Student: The target is a PemK/MazF family toxin from a Bacillaceae type II toxin-antitoxin system. Its site mixes oily side chains with polar and charged ones, so how can a binder cover the former without leaving the latter short of partners?

The target sequence: MKKLTLADRLEGNLFNMSFDEQTKKQAFEKVDRGDIVLINFDPQSGKEITGNRYAVVLSPNLFNANTGFVSLCPITNTKRGFGYEVDIPEAEVAIQGKDKTFYLSGVILTHQLKNLDARSRRLKAVGHMPDEVIEDCIDRVSTYLS

The starting minibinder, 72 residues long: QQEISEREARLYLAMYRALARQFGPQGEPVRTFRAFLEENFSGWDQYFRAAAAAAERLLRRRRRRRRRRRRS

Predicted starting complex, target first:
């Protein structure tokens, strides 16, 4: 193995990579259950969620880091009242936006659990969902997807 | 290896089914997922079989209920 100085690694690997690529790699390797991520769901077809969306991660870090996949449920502002929707508690979930933090609102769509290859996608961790909300999501996913 | 709780096993079954739908039951992501479970959790194979059997019994009860409604 070639021995590199700290400065060499910072200049050679990190500075040669785009910031988006570095962000994807770091978030992928550190993302854990309960993390709220901004991730691109494209390409998709039909009635599936598309584009850049907030989502909550249900898969644990051990799985994510070892497989390169993340299991997550998309978040939407459109509440329809279905039984698979989990409410995000108002004014309790802070996330890091582009220039500022703000409170996330809406519902988690537990019927739309997706397994996405995080190695090939833009993924940015922006916050963390309360444990009781995550437990509710797991219970709903376990009930009707089993 | 860690013991797997019932909640964790049910979540991983839901993830497995989603992967199998997306990539096919013999697809590489599905095999990688199973290998991860087998390598990291004890008792996974027993729980997986028990959960699958419970799901089969539920589906059979739903089909019998539909048939009884049609007869009545």
């Amino acid at each position: 193995m070639k021995k590199l100085t700290l400065a060499d690694r910072l200049e050679g690997n990190l500075f040669n990579m785009s910031f988006d690529e570095q962000t994807k790699k770091q978030a992928f390797e550190k993302v854990d259950r309960g993390d709220i991520v901004l991730i691109n769901f494209d390409p998709q077809s039909g009635k599936e969620i598309t584009g850049n969306r907030y989502a909550v991660v249900l898969s644990p870090n051990l799985f994510n880091a070892n497989t390169g996949f993340v299991s997550l449920c998309p978040i939407t502002n459109t509440k329809r009242g279905f039984g698979y929707e989990v409410d995000i508690p108002e004014a309790e979930v802070a996330i890091q936006g582009k220039d500022k933090t703000f409170y996330l609102s809406g519902v988690i769509l537990t019927h739309q659990l997706k397994n996405l290859d995080a190695r090939s996608r833009r993924l940015k961790a922006v916050g963390h969902m309360p444990d009781e909300v995550i437990e509710d999501c797991i219970d709903r996913v376990s009930t009707y997807l089993s | 290896q860690q013991e797997i709780s019932e909640r964790e096993a049910r979540l991983y079954l839901a993830m497995y089914r989603a992967l199998a739908r997306q990539f096919g039951p013999q697809g590489e992501p599905v095999r990688t997922f199973r290998a991860f479970l087998e390598e990291n959790f004890s008792g996974w194979d027993q729980y997986f079989r028990a959960a699958a059997a419970a799901a089969e019994r539920l589906l059979r009860r739903r089909r019998r209920r539909r048939r009884r409604r049609r007869r009545s």

Tutor: It has to match both shape and chemistry. All structures and outcomes here are computed predictions, not measurements. The starting design, our first running best, has no reliable placement on the target.

Student: How does R10L/L19Q/F23W stack up against it?

Tutor: Behind it in predicted binding. All three substitutions lie in the binder's first helix, but neither design docks convincingly, so contacts cannot explain the difference.

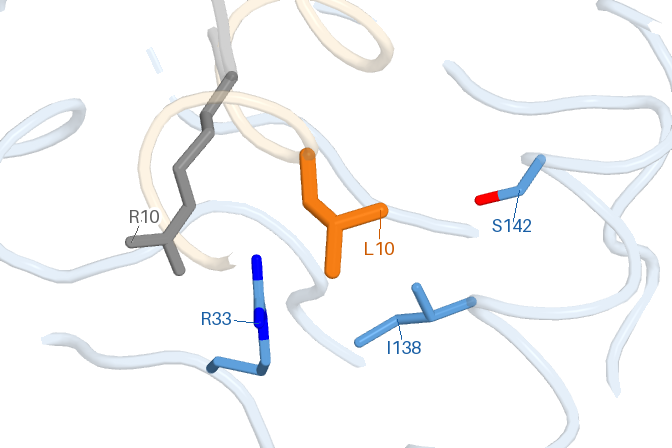
R10L near target Arg33, Ile138 and Ser142, with the old binder overlaid on the new pose, the old side chain gray, the new one orange and target residues blue. These views use one predicted model apiece and draw its polar contacts as dashes; the text follows the consensus of the predictions, so the two can differ.

Student: What does L11D do to predicted affinity?

Tutor: It falls. A hydrophobic side chain in the first helix becomes a charged one, which could be costly to bury, though both placements are uncertain.

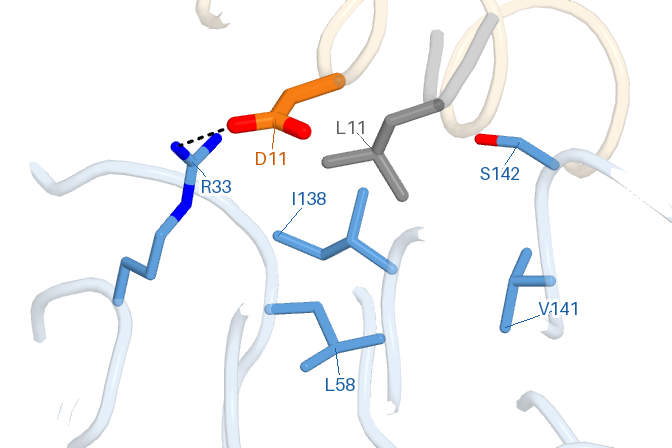
L11D beside target Leu58, Ile138 and Val141.

Student: Would you expect R7K/T32I to loosen the binder's hold?

Tutor: No, the modelled hold tightens greatly, and this becomes the running best. A credible complex appears, with Lys7 in the first helix forming a salt bridge to target Glu135, and Ile32 in the second resting against target Thr67. Isoleucine may offer a better nonpolar surface than threonine, but neither substitution can be credited alone.

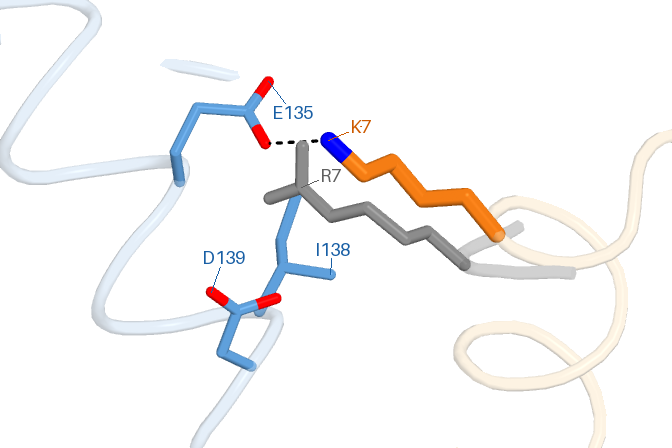
R7K beside target Glu135, Ile138 and Asp139.

Student: I'm tempted to drop R17V. Would I miss a better binder?

Tutor: No, predicted binding is about the same, so Arg17 stays. In the first helix, valine packs against target Leu145, which arginine only grazes, but binder Lys7 loses its salt bridge. Those changes may offset each other, or both may be minor.

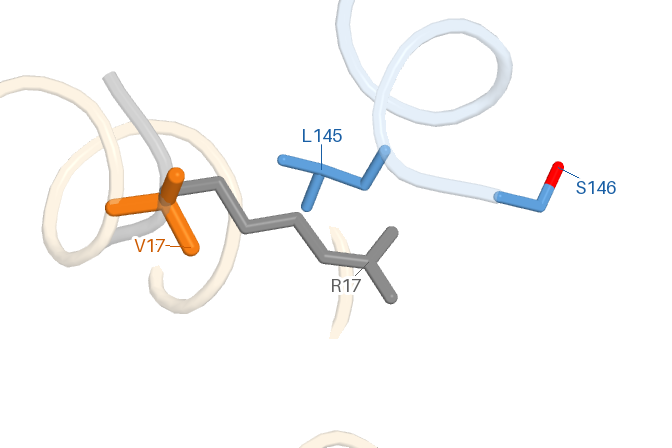
R17V beside target Leu145 and Ser146.

Student: How does F23V/F36D compare with the running best?

Tutor: Far behind it in the predictions, with no dependable docking. Binder Phe23 normally lies against target Phe69, while Phe36 in the second helix covers target Leu62, Phe63, Asn66 and Thr67. Removing both rings and putting a charge on that partly oily patch probably undermines the packing.

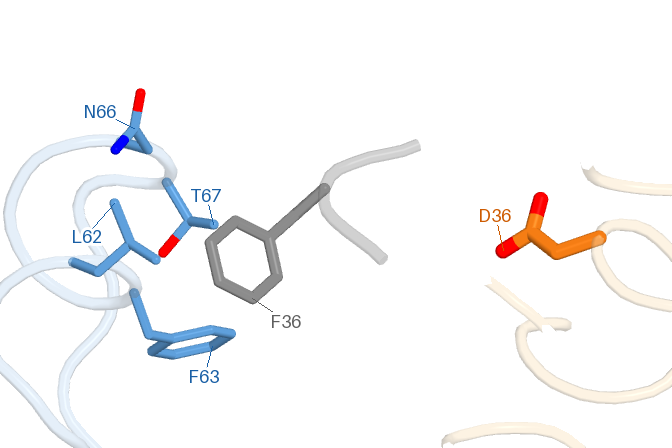
F36D, overlaid on the earlier pose, with target Leu62, Phe63, Asn66 and Thr67.

Student: Describe the change in predicted affinity from A18S/I32V.

Tutor: It falls sharply. Binder Val32 still meets target Thr67, and Ser18 gains a hydrogen bond to target Asn115, which alanine only brushes. However, the binder's Met15 backbone and Gln22 both lose their hydrogen bonds to that asparagine, and Gln22 its packing too. One new bond may be disrupting a better network.

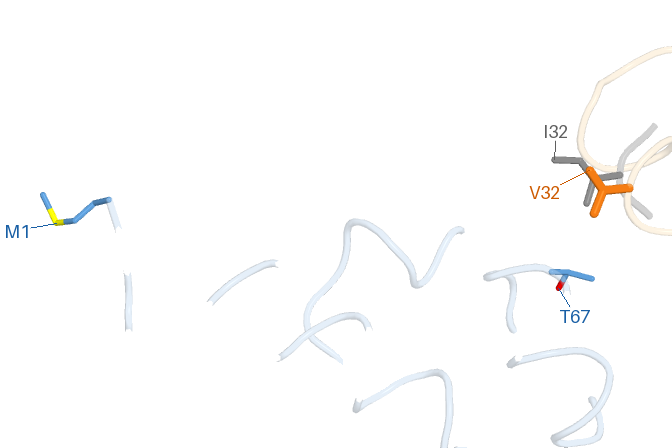
I32V beside target Met1 and Thr67.

Student: Would E39R loosen the hold?

Tutor: No, the expected hold is essentially unchanged. Neither side chain at this second-helix position keeps contact with the target, which probably explains why reversing the charge matters so little.

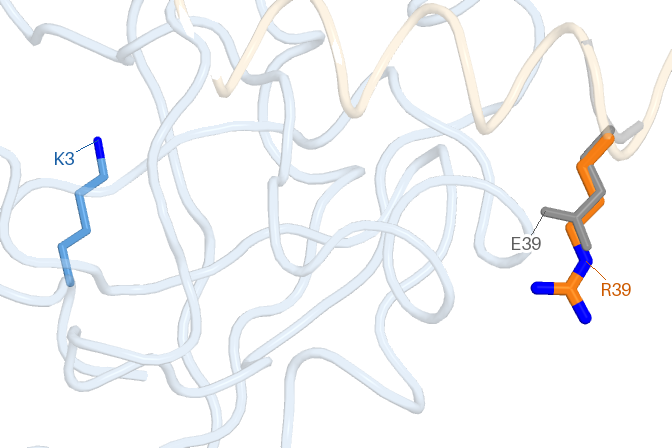
E39R with target Lys3.

Student: Would skipping E8P/R17E mean missing a better binder?

Tutor: No, skip it; predicted binding declines steeply and the placement becomes uncertain. The variant gives up binder Glu8's salt bridge to target Arg33 and Arg17's light touch on target Leu145. Proline may also distort the first helix, since it lacks a backbone amide hydrogen.

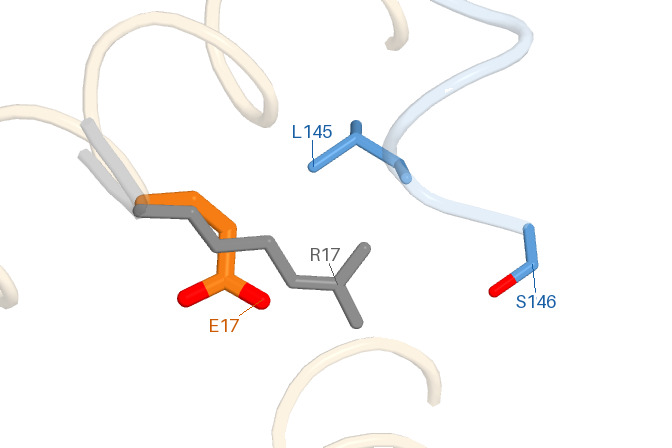
R17E beside target Leu145 and Ser146.

Student: Where does L19A stand against the running best?

Tutor: Ahead on predicted binding, so it is carried forward. Leu19 in the first helix packs against target Phe69 and Asn115, whereas alanine just reaches the asparagine. Elsewhere, binder Leu59 gains contact with target Leu145, and binder Asn40 eases off target Leu62. The contacts give no clear explanation; perhaps less bulk lets the helices settle better.

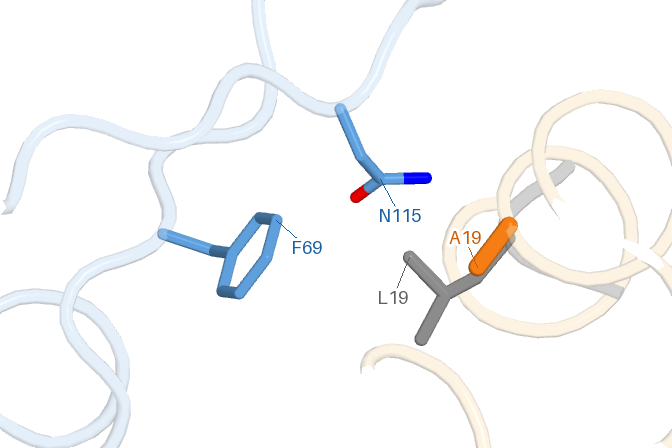
L19A beside target Phe69 and Asn115.

Student: How does predicted affinity respond to F36Y/N40I?

Tutor: It holds steady, and neither is kept. Binder Tyr36 retains target Phe63, Asn66 and Thr67, but both substituted second-helix positions lose target Leu62. Binder Phe33 gains target Phe69 and Asn115, and binder Leu58 gains target Leu145, while binder Ala14 loses target Val141. The packing seems merely redistributed.

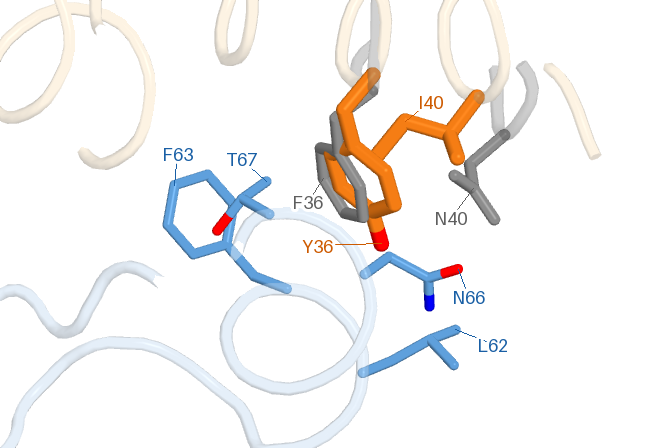
F36Y/N40I beside target Leu62, Phe63, Asn66 and Thr67.

Student: Should I expect Y12E/M15H/A19N to loosen the grip?

Tutor: Yes, the predicted grip loosens greatly, leaving no trustworthy pose. In the running best, Tyr12 lies on target Pro60 and Phe63, and Met15 on target Ser59, Phe63 and Ser71. More polar replacements probably suit that phenylalanine poorly, and binder Asn19 adds bulk near target Asn115, but their effects cannot be separated.

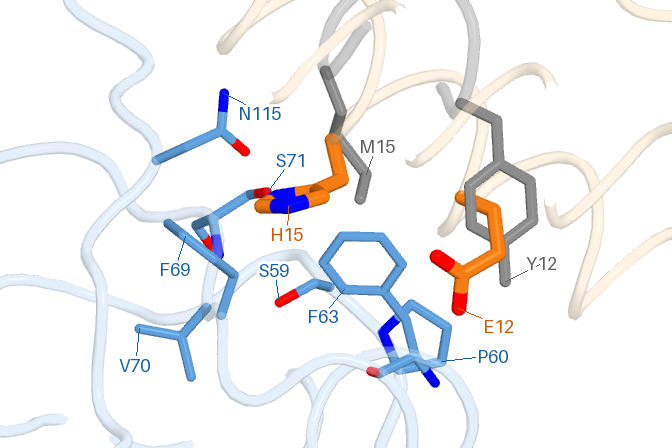
Y12E/M15H, overlaid on the earlier pose, with target Ser59, Pro60, Phe63 and Ser71.

Student: If I leave out R10Y/A18Q/F33I, do I miss a better binder?

Tutor: Yes, keep it; it is predicted to bind better and becomes the running best. Binder Gln18 packs against target Leu113 and hydrogen-bonds to its backbone, where alanine hardly reaches. Binder Ile33 preserves contact with target Phe63, while Tyr10 only skims target Ser142 and Ser146, giving up arginine's packing on the former.

Binder Ala14 also gains target Leu145, and Ile32 gains target Phe69, as binder Leu59 and Phe23 lose those respective contacts and Lys7 loses its salt bridge. Glutamine's reach is a plausible contributor, though it is not isolated.

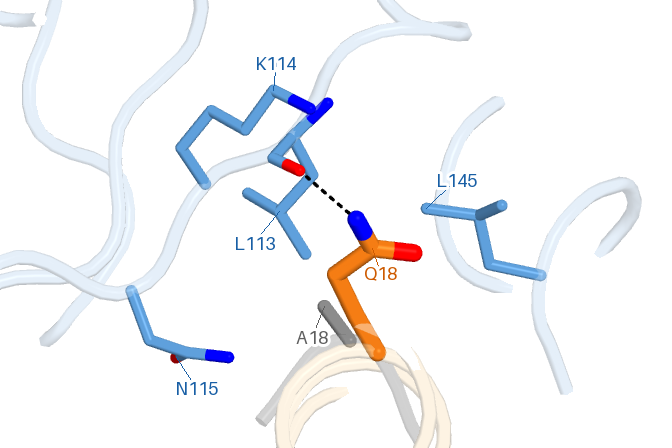
A18Q beside target Leu113, Lys114 and Asn115.

Student: How does M15V/A53E stack up?

Tutor: Roughly level in predicted binding. Binder Val15 keeps target Phe63 and the backbone hydrogen bond to target Asn115, but loses target Ser59 and Ser71. Position 53, in the binder's third helix, makes no lasting contact either way. Binder Phe23 replaces Ile32 on target Phe69, binder Asn40 gains target Leu62, and binder Glu28 loses its salt bridge to target Arg119.

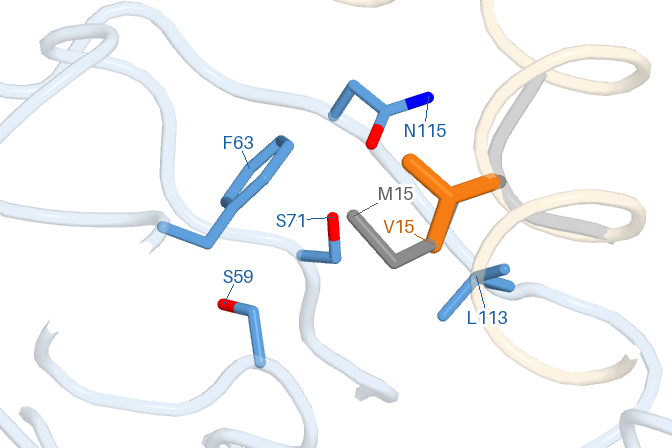
M15V beside target Ser59, Phe63, Ser71 and Asn115.

Student: What happens to predicted affinity with M15V/F23Y?

Tutor: It stays about the same. Binder Val15 behaves as before, while Tyr23 packs against target Phe69 and hydrogen-bonds to the backbone of target Asn115, a residue phenylalanine only grazes. Losing binder Glu28's salt bridge and Ile32's contact with target Phe69 may cancel that gain.

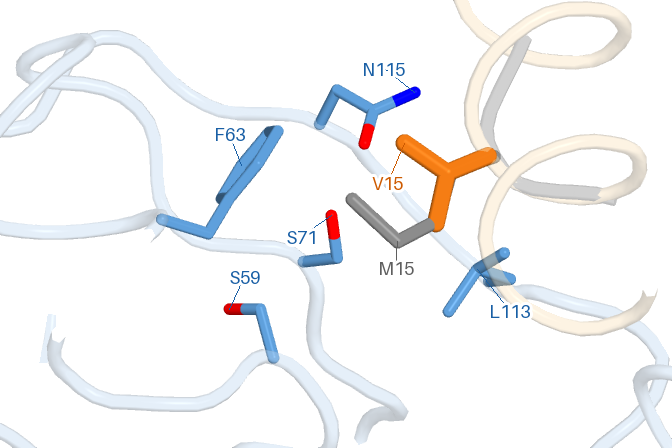
M15V with target Phe63, Leu113 and Asn115.

Student: Would L11F weaken the hold?

Tutor: No, the computed hold is much the same, so leucine stays. Binder Leu11 sits against target Leu58 and Ile138; phenylalanine keeps both and adds target Ser59 and Val141. This hydrophobic patch apparently accepts a larger side chain without rewarding it.

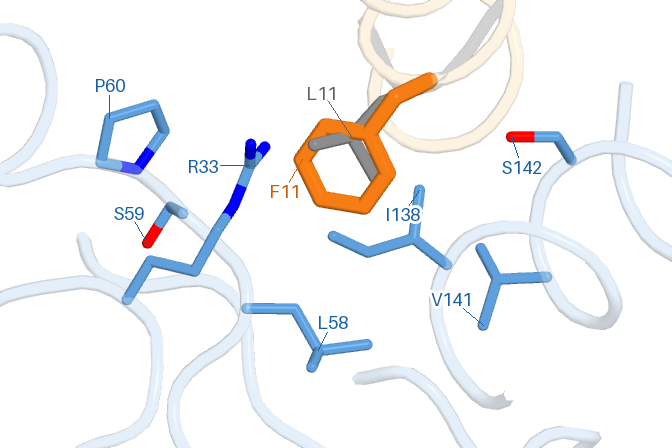
L11F beside target Leu58, Ser59, Ile138 and Val141.

Student: Would dropping M15V/E39R/S72Q cost me a better binder?

Tutor: No, it is expected to bind about equally. Binder positions 39 and 72, the latter at the chain's end, have no stable target contact before or after. Val15 again keeps target Phe63 and Asn115, binder Phe23 takes over from Ile32 on target Phe69, and binder Glu28's salt bridge goes.

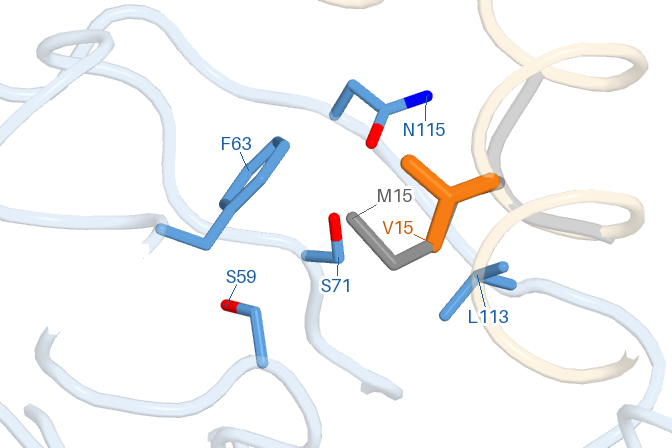
M15V near target Ser59, Phe63 and Ser71.

Student: How does E8D/A14S/F36S fare against the running best?

Tutor: Far behind in predicted binding, without a convincing placement. Aspartate shortens the side chain that pairs with target Arg33, binder Ser14 puts a hydroxyl where alanine meets target Val141 and Leu145, and binder Ser36 lacks the ring covering target Leu62, Phe63, Asn66 and Thr67. Any of these could contribute.

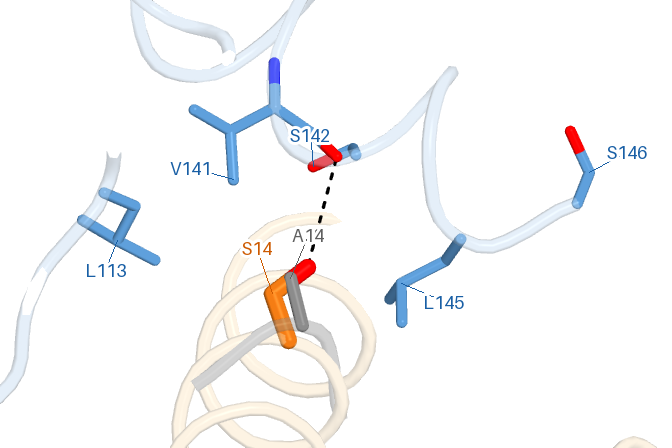
A14S beside target Val141, Ser142 and Leu145.

Student: Describe what M15Y/R21I/Q22Y does to predicted affinity.

Tutor: It drops heavily, and the docking becomes unreliable. In the first helix, Gln22 normally packs against target Lys114 and Asn115 and hydrogen-bonds to the latter's backbone and side chain. Tyrosine probably cannot reproduce that geometry, and may be too bulky in place of binder Met15. Binder Arg21 has only a glancing contact with target Leu145 to lose.

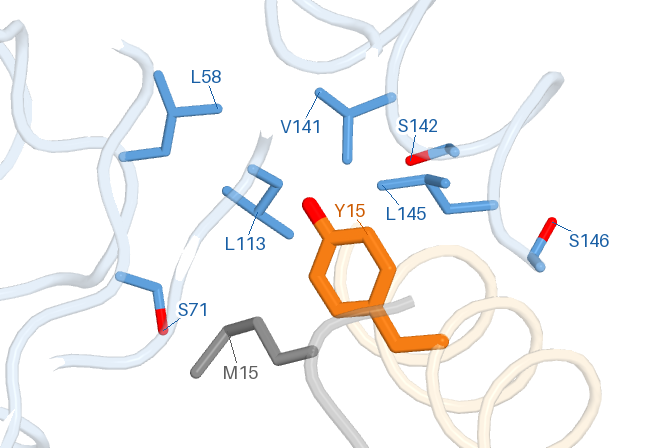
M15Y, overlaid on the earlier pose, with target Leu58, Ser71, Leu113 and Val141.

Student: Would M15V alone loosen the hold?

Tutor: No, the modelled hold is about unchanged, and methionine stays. Valine retains target Phe63 and the backbone bond to target Asn115, suggesting that touching target Ser59 and Ser71 is dispensable. Binder Lys7 regains its salt bridge as Glu8 loses its own, and binder Phe23 again replaces Ile32 on target Phe69.

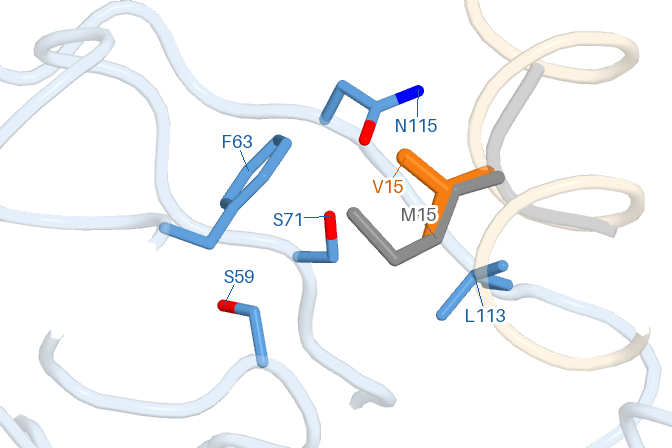
M15V among target Ser59, Phe63, Ser71, Leu113 and Asn115.

Student: Which design is best overall?

Tutor: The one carrying R7K/R10Y/A18Q/L19A/T32I/F33I. It is predicted to bind far better than the start, with a confidently modelled interface.

Its sequence: QQEISEKEAYLYLAMYRQAARQFGPQGEPVRIIRAFLEENFSGWDQYFRAAAAAAERLLRRRRRRRRRRRRS

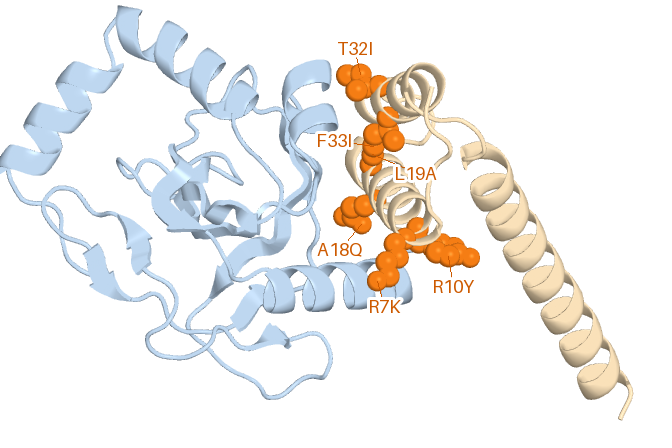
The final complex, with the target pale blue, the binder pale orange and side chains that differ from the start as orange spheres.

Student: So what does this target want from a binder?

Tutor: The predictions favor two helices presenting a hydrophobic face. On the first, Leu11 or phenylalanine covers target Leu58 and Ile138, Ala14 meets target Val141 and Leu145, and Tyr12 joins Met15 or valine on target Phe63. On the second, Pro29, Ile32, Ile33 and an aromatic residue at 36 cover the patch around target Phe63, Thr67 and Phe69.

They also favor well-placed amides, with binder Gln18 reaching the backbone of target Leu113 and binder Gln22 engaging target Asn115, and a small alanine at binder position 19. Salt bridges from binder Glu8 and Glu28 to target Arg33 and Arg119 appear secondary, since variants lacking either can stay level.

Avoid putting polar or charged groups on the hydrophobic face, introducing proline into the first helix, or disturbing the hydrogen bonds to target Asn115, though these warnings mostly rest on combined substitutions. Extra contact alone does not ensure better predicted binding.